# Mutating a minibinder against a Neisseria Slam-dependent surface lipoprotein

The target was a Slam-dependent surface lipoprotein from Neisseria, or possibly one domain of it. All structures and outcomes described here were computed, and none was measured in an experiment.

Target sequence: MRSTPSRAAALKCTTASGSAKNTLKAPNRGVFYSGDKRATSMPVSGVANYAVKGINNYTGNNSMVGTLRADFGQRVLAGSMRNNAVNMDVHARIKPSSASFEGYARANGHFGKTEGHFFGHNASALAGVAKFKTDRNLDTAYGGVKR

Starting design: MLIIAGEFTPDGILIPEVEADSPEELERARRLLEAFARRHSGQPLSPFDLRELEFRVFPDADFRELPD

This is the structural model for those sequences.
């Protein structure tokens, strides 16, 4: 069976009480990721690059785009993603025993934390979030697949 | 395998990036997300609503990050 790359699905609330008031409701905005962890296996060495997209105050056409590079021997995941409004860097430690990562993020001069998980055979995909206590409007969800 | 990354607001859930192993998984996920968004149109979302969505989409997934 030949598969094509998955397409993003954007869902919009058509009559939300605060589309023009989203800035007033910004503290109630949250980010998340999810996926099936059951089949994850992790490389013990080598390098992989992940093509990632990020979601921050998404409007239907402003996905952040970037690359994260995993070095499984050194247990480092690092890279960046951006759109016109947000430029974010990620630097995290890979935890092979739980197929997870955690570390730091920086966006638009603000320092934050990131965490996430690898998925699939040989860590074929990843997803995570970055959260910024000094500007919660920068909170970002991201995900991607190995190239 | 199905992976989603997204954000939620009082206006609804936006899940612009979905990776799936098959068209059937992708279509199932899209249908559930669209029904969820329609049901909550014009209503604030609660943590229970987001947890229900994740449970419906990923019945066996780890939901560790939902309490807040």
């Amino acid at each position: 069976m030949r598969s094509t790359p998955s397409r993003a699905a954007a869902l919009k609330c058509t009559t939300a009480s605060g589309s023009a008031k989203n800035t007033l409701k910004a503290p109630n905005r949250g980010v998340f990721y999810s996926g099936d962890k059951r089949a994850t296996s992790m490389p013990v060495s080598g390098v992989a690059n992940y093509a990632v997209k990020g979601i921050n105050n998404y409007t239907g056409n402003n996905s952040m785009v970037g690359t994260l590079r995993a070095d499984f021997g050194q247990r480092v995941l690092a890279g960046s993603m951006r759109n016109n409004a947000v430029n974010m860097d990620v630097h995290a430690r890979i935890k092979p025993s739980s197929a997870s990562f955690e570390g730091y993020a920086r966006a638009n001069g603000h320092f934050g934390k990131t965490e996430g998980h690898f998925f699939g055979h040989n860590a074929s995909a990843l997803a995570g979030v970055a959260k910024f206590k000094t500007d919660r409007n920068l909170d970002t969800a991201y995900g991607g697949v190995k190239r | 395998m199905l992976i989603i990354a997204g954000e939620f607001t009082p206006d609804g859930i936006l899940i612009p990036e979905v990776e799936a192993d098959s068209p059937e998984e992708l279509e199932r996920a899209r249908r559930l997300l669209e029904a969820f968004a329609r049901r909550h149109s014009g209503q604030p979302l609660s943590p229970f609503d987001l947890r229900e969505l994740e449970f419906r989409v990923f019945p066996d997934a780890d939901f560790r990050e939902l309490p807040d």

The starting design was a 68-residue minibinder that the calculation could not place on the target with confidence. It served as the first lead, and each variant was made from the current lead and compared with it.

## Variant 1: I15V/P16N/D62V/R64H

The calculation favored I15V/P16N/D62V/R64H, which became the current lead. The binder now had a defined pose. In its second strand, Asn16 packed on target Ile55 and Val15 grazed target Phe32. In its third, Val62 lightly touched target Tyr33 and Lys37, while His64 hydrogen-bonded to target Glu115. Replacing proline frees a backbone NH and may have helped the strand form, but the four contributions could not be separated.

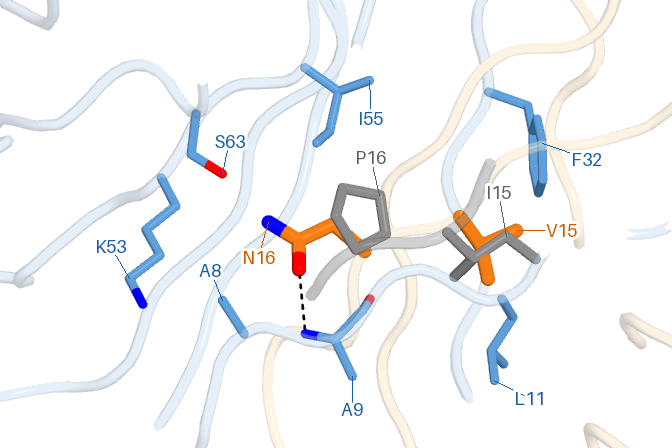
P16N and I15V near target Phe32, Lys53 and Ile55, with old side chains gray, new ones orange and target residues blue. Here and below, any dashes link polar atoms that lie close in one sampled model; the text goes by what most predictions agree on, which may be fewer bonds.

## Variant 2: E17N/E34R/S41A

E17N/E34R/S41A was disfavored, and the lead was kept. Binder Glu17 had made no lasting contact, whereas Asn17 hydrogen-bonded to the backbone of target Lys53 and Gly143. Arg34, in the first helix, stayed off the target, and the loop residue Ala41 only brushed target Thr15. The pose shifted, and these contacts did not explain the setback.

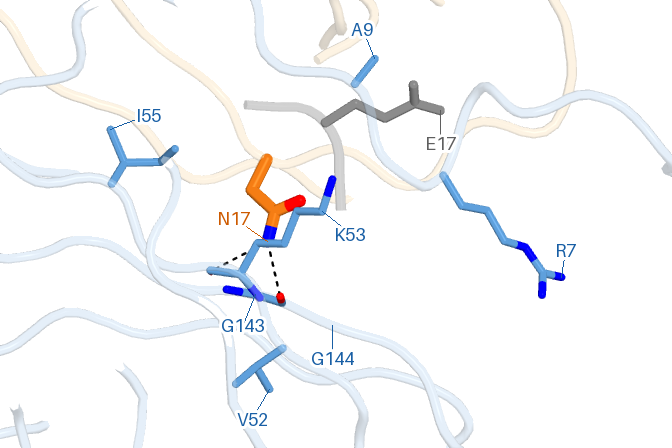
E17N beside target Lys53, Gly143 and Gly144.

## Variant 3: E17N/E54M/P59A

E17N/E54M/P59A was favored and became the lead. None of the replaced residues had held a steady contact. Asn17 again hydrogen-bonded to the backbone of target Lys53. Met54, in the second helix, packed on target Phe32 and Ser34, and Ala59 came just within reach of target Asp36 and Arg38. Methionine plausibly suited the aromatic surface better than glutamate. With E17N present in both a favored and a disfavored variant, its own effect remained unclear.

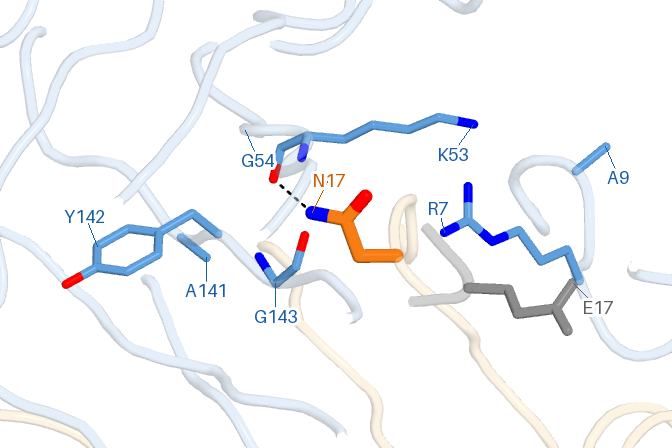
E17N with target Lys53, Gly54 and Gly143.

## Variant 4: E7D/E19D/H64K

The calculation disfavored E7D/E19D/H64K, so it was dropped. Glu7, in the binder's first strand, had formed a salt bridge with target Arg29, packed around target Ile55 and hydrogen-bonded to the backbone of target Asn57 and Tyr58. The shorter Asp7 kept only the salt bridge. Asp19 switched its salt bridge from target Arg7 to Lys53, and Lys64 lost the hydrogen bonds to target Tyr33 and Glu115. The pose also moved, suggesting that charge alone could not stand in for reach and shape.

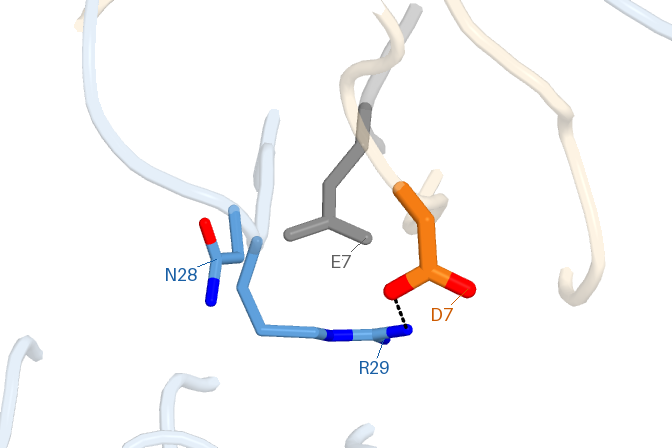
E7D near target Asn28 and Arg29, with the old binder laid onto the new pose.

## Variant 5: E19L

E19L was disfavored and set aside. At the end of the second strand, Glu19 had paired with target Arg7 and packed on target Val145. Leucine lay against target Gly143 and Gly144 instead, and the pose shifted. The acidic side chain may have helped position the binder in a way that nonpolar packing could not.

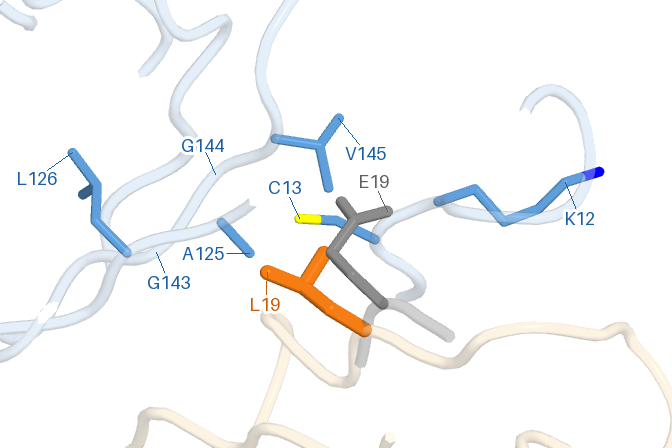
E19L near target Gly143, Gly144 and Val145.

## Variant 6: L26I

The calculation was essentially indifferent to L26I, and the lead stood. In the first helix, Leu26 had skimmed target Arg7 and Ala8, while isoleucine packed on target Ser6 and Arg7. Binder Thr9 and Asp11 lost touch with target Thr23. This peripheral position seemed to accept either isomer.

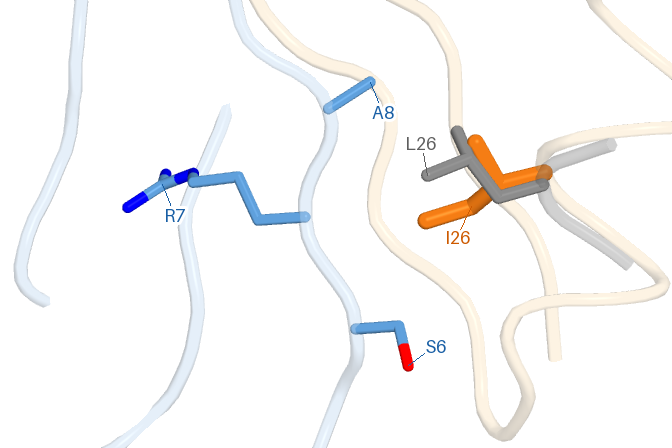
L26I beside target Ser6, Arg7 and Ala8.

## Variant 7: L2Q/G6A

L2Q/G6A was strongly disfavored and was discarded. No reliable pose remained. Both positions lay in the first strand, where Leu2 and Gly6 had made backbone hydrogen bonds with target Asp36 and Phe32, respectively. Even a methyl group at position 6 might have crowded this strand pairing, although L2Q could also have been responsible.

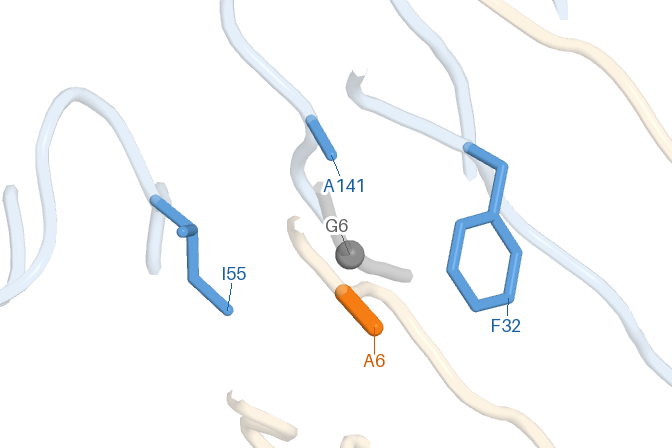
G6A with target Phe32, Ile55 and Ala141.

## Variant 8: F58V

The calculation disfavored F58V, leaving the lead unchanged. From the loop before the third strand, Phe58 had covered target Ser34, Gly35 and Asp36. Valine reached only the last two, and binder Leu2 lost its backbone pairing with target Asp36. The short, branched side chain was probably too small to cover this stretch.

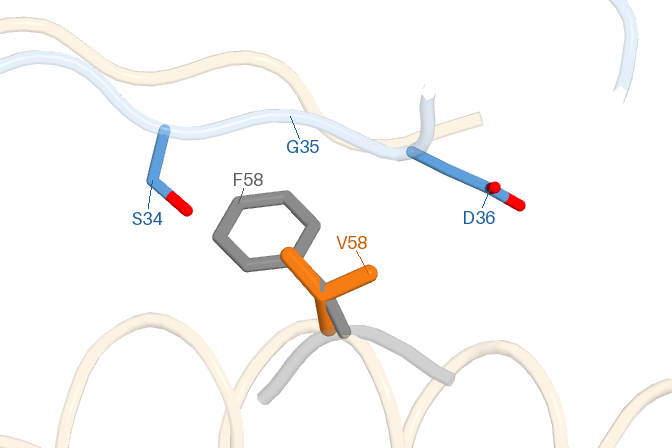
F58V against target Ser34, Gly35 and Asp36.

## Variant 9: F63E

F63E was disfavored and was not carried forward. Phe63, in the third strand, had packed on target Phe32 and Ser34, but glutamate found no lasting partner. Binder Leu2 again lost its bond to target Asp36. A carboxylate was likely a poor substitute for a ring beside the target's phenylalanine.

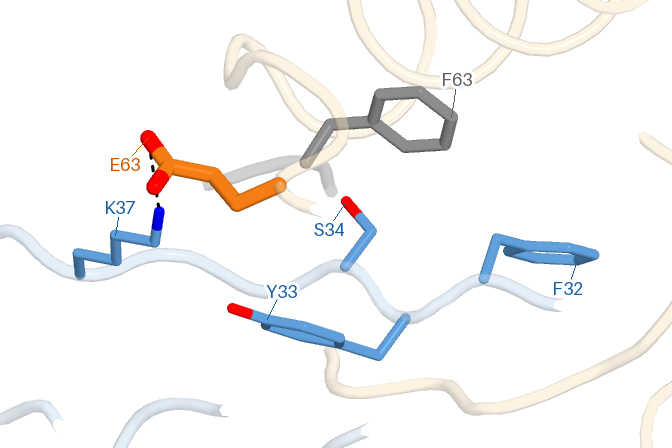
F63E near target Phe32, Tyr33 and Ser34.

## Variant 10: L66V

L66V was favored by the calculation and took over as lead. Near the end of the third strand, Leu66 had packed on target Glu115, Val129 and Lys131, with a backbone hydrogen bond to the lysine. Valine gave up that bond and the glutamate contact, but it packed on target Val31 and paired with its backbone. Valine's preference for strands may have helped extend the pairing.

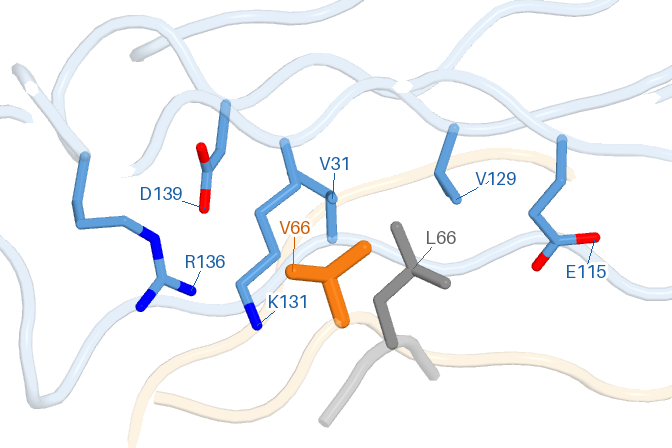
L66V among target Val31, Glu115, Val129 and Lys131.

## Variant 11: I3T/L14E

The calculation disfavored I3T/L14E, and the lead stayed. Ile3, in the first strand, had packed on target Phe119, Ala125 and Gly143, of which threonine retained only Phe119. In the second strand, Glu14 gained a salt bridge to target Lys12 but lost leucine's contact with target Asn22. The ion pair may not have repaid the lost nonpolar packing.

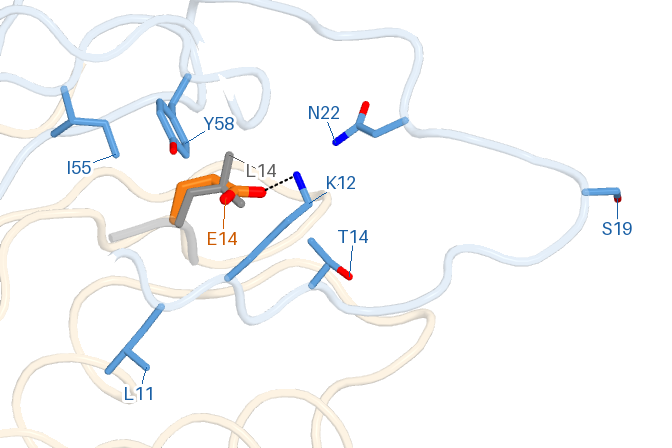
L14E near target Lys12, Asn22 and Tyr58.

## Variant 12: V66T

V66T was disfavored, so valine was retained. Threonine kept the backbone pairing with target Val31 and the packing on target Val31, Val129 and Lys131, and it added a hydrogen bond to the Val31 backbone. Since the two side chains have similar shapes, the likely cost was placing a hydroxyl in largely nonpolar surroundings.

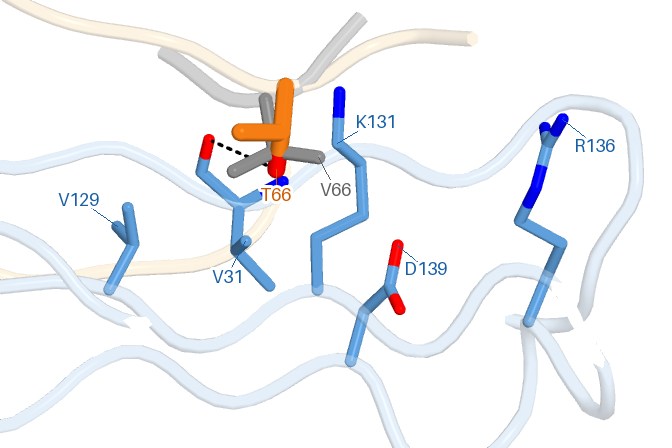
V66T among target Val31, Val129 and Lys131.

## Variant 13: F8L/N17E/D60E/D68Q

The calculation heavily disfavored F8L/N17E/D60E/D68Q, and it went no further. Leu8 kept the first strand's backbone bond to target Gly30, but lost phenylalanine's packing on target Gly30, Val31 and Phe32. Glu17 left target Lys53 and Gly143 for the backbone of target Lys12. Glu60 lost its hold on target Lys37 and Arg38, and Gln68 left target Asn28. With the pose also shifted, no single loss could be blamed.

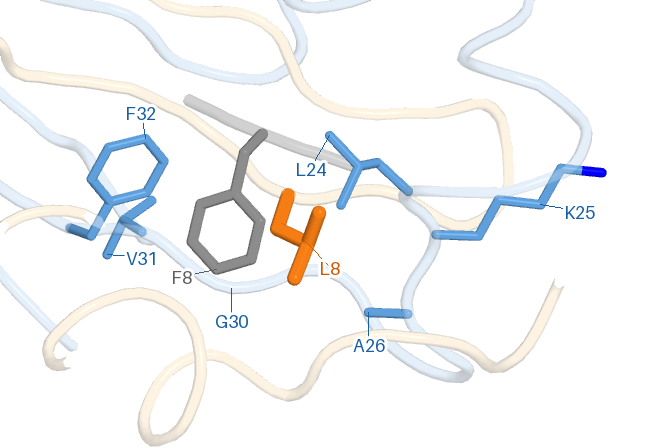
F8L near target Ala26, Gly30, Val31 and Phe32.

## Variant 14: F58M/E65V

F58M/E65V was strongly favored and became the current lead. Met58 covered target Ser34, Gly35 and Asp36 as phenylalanine had, so length may have mattered more there than aromaticity. In the third strand, Glu65 had only grazed target Val31 and Phe32, whereas Val65 packed on Phe32. Exchanging a charge for a nonpolar, strand-forming residue was a plausible source of the gain, though neither mutation was tested alone.

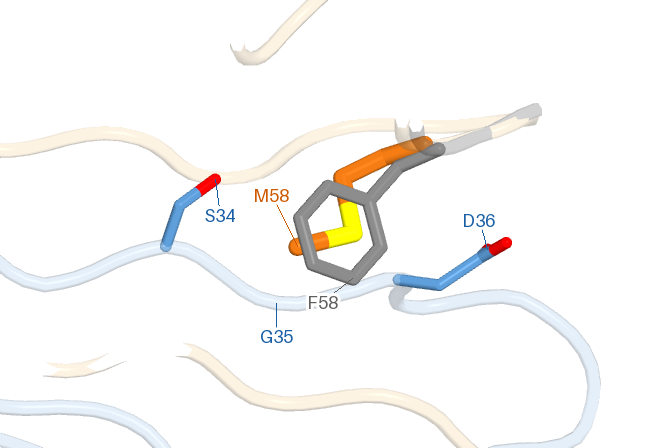
F58M against target Ser34, Gly35 and Asp36.

## Variant 15: L14E/A61D

L14E/A61D was strongly disfavored, and the lead was kept. Glu14 still packed on target Tyr58 and again formed a salt bridge with target Lys12. At the start of the third strand, Ala61 had made only light contact. Asp61 added hydrogen bonds and a salt bridge to target Arg38, but sat close to the like-charged target Asp36. Binder Ile3 also lost packing on target Ala125 and Gly143. Repulsion and a loosened first strand may have outweighed the new bonds.

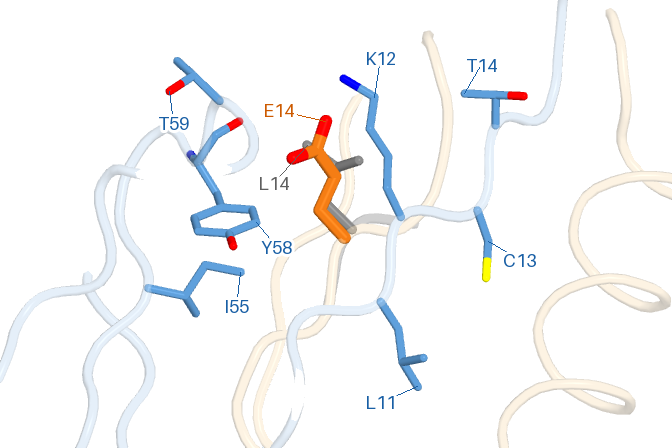
L14E near target Lys12 and Tyr58.

## Variant 16: I3V/N16V

The calculation strongly disfavored I3V/N16V, which was dropped. The binder could no longer be placed with confidence. Ile3 had packed on target Phe119, Ala125, Gly143 and Gly144. Asn16 had packed on target Ile55 and Tyr58 and hydrogen-bonded to target Lys53, Gly54 and Ser63. Valine is shorter than isoleucine and lacks asparagine's amide, so either mutation could have removed an anchor.

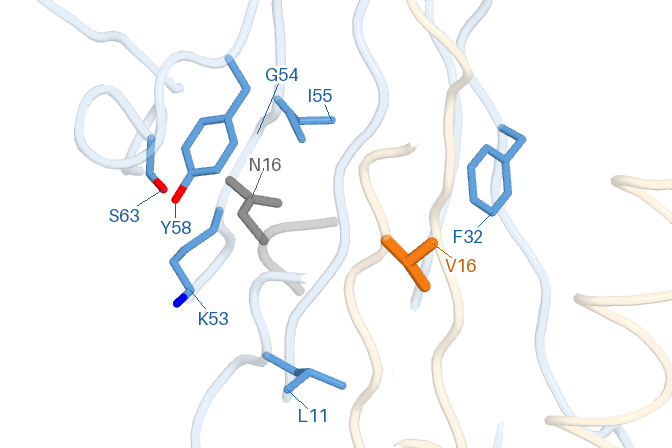
N16V near target Lys53, Gly54, Ile55 and Ser63, with the variant laid onto the earlier design's pose.

## Variant 17: M1Y/F8H/A37N/D60Y

M1Y/F8H/A37N/D60Y was disfavored by a wide margin and was discarded. At the binder's N terminus, Tyr1 lost methionine's contact with target Phe119. His8 and Asn37 preserved the contacts of the residues they replaced. Tyr60 still packed on target Arg38 but lost the backbone-mediated bonds to target Asp36 and Lys37, and neighboring Ala59 also pulled away. Disruption of this binder loop was one possible cause.

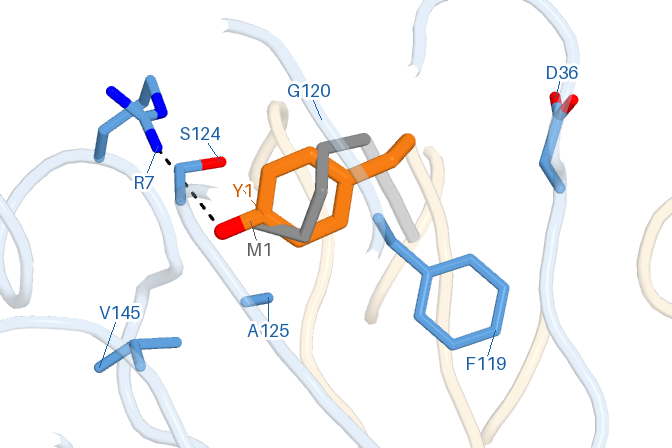
M1Y near target Phe119, Gly120 and Ala125.

## Variant 18: F8M/P10K/P23D

The calculation disfavored F8M/P10K/P23D, and the lead held. Met8 kept the backbone bond to target Gly30 without packing on it. In the turn after the first strand, Lys10 only brushed target Asn28, on which proline had packed. Asp23, in the first helix, gained a salt bridge to target Arg7, but binder Met54 lost target Phe32 and Asn16 lost its bond to target Lys53. The peripheral gain apparently did not offset these losses.

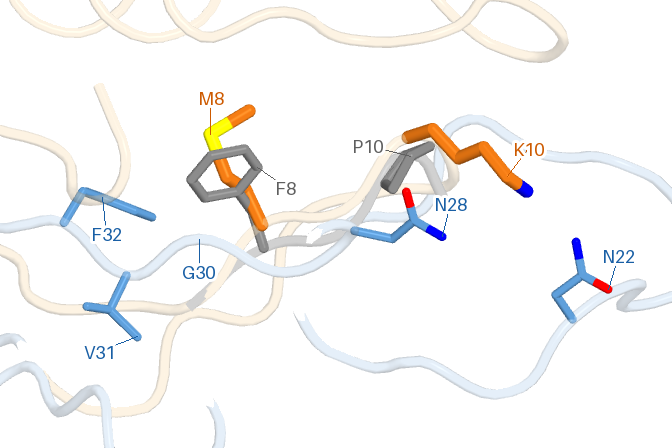
F8M and P10K near target Asn28, Gly30 and Val31.

## The final design

The best design was variant 14, carrying I15V/P16N/E17N/E54M/F58M/P59A/D62V/R64H/E65V/L66V. The calculation strongly favored it over the start, and its predicted interface was confident.

Final sequence: MLIIAGEFTPDGILVNNVEADSPEELERARRLLEAFARRHSGQPLSPFDLRELMFRVMADAVFHVVPD

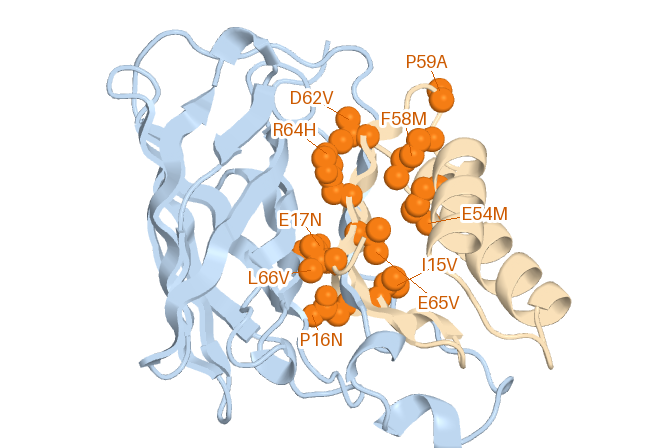
The final complex, with the target pale blue, the binder pale orange and side chains that differ from the start as orange spheres.

## What the predictions favored for this target

The predictions favored backbone pairing along the target stretch from Gly30 to Lys37. Binder Leu2, Ile4, Gly6 and Phe8 supplied it from the first strand, and Asp60, Val62, His64 and Val66 from the third strand and the loop before it.

Nonpolar side chains were preferred around this pairing. Binder Ile4, Leu50, Met54, Phe63 and Val65 gathered on target Phe32. Position 58 did best with a long side chain over target Ser34 to Asp36, and position 66 with valine beside target Val129 and Lys131. Binder Ile3 lay against target Phe119 and Ala125.

The polar contacts in the favored design appeared to depend on fit. Binder Glu7 reached target Arg29 and the backbone of target Asn57 and Tyr58, Asn16 bonded to target Gly54 and Ser63, and His64 met target Glu115. Glutamate was also preferred at position 19.

Single mutations argued against shortening position 58 to valine, charging position 63, adding a hydroxyl at 66 or placing leucine at 19. Combined mutations gave less certain warnings against enlarging binder Gly6, shrinking Ile3, replacing Phe8, Asn16 or Asp60, and putting acids at 14 or 61. New salt bridges repeatedly appeared in disfavored variants, so the predictions favored preserving strand pairing and close packing over adding charge pairs.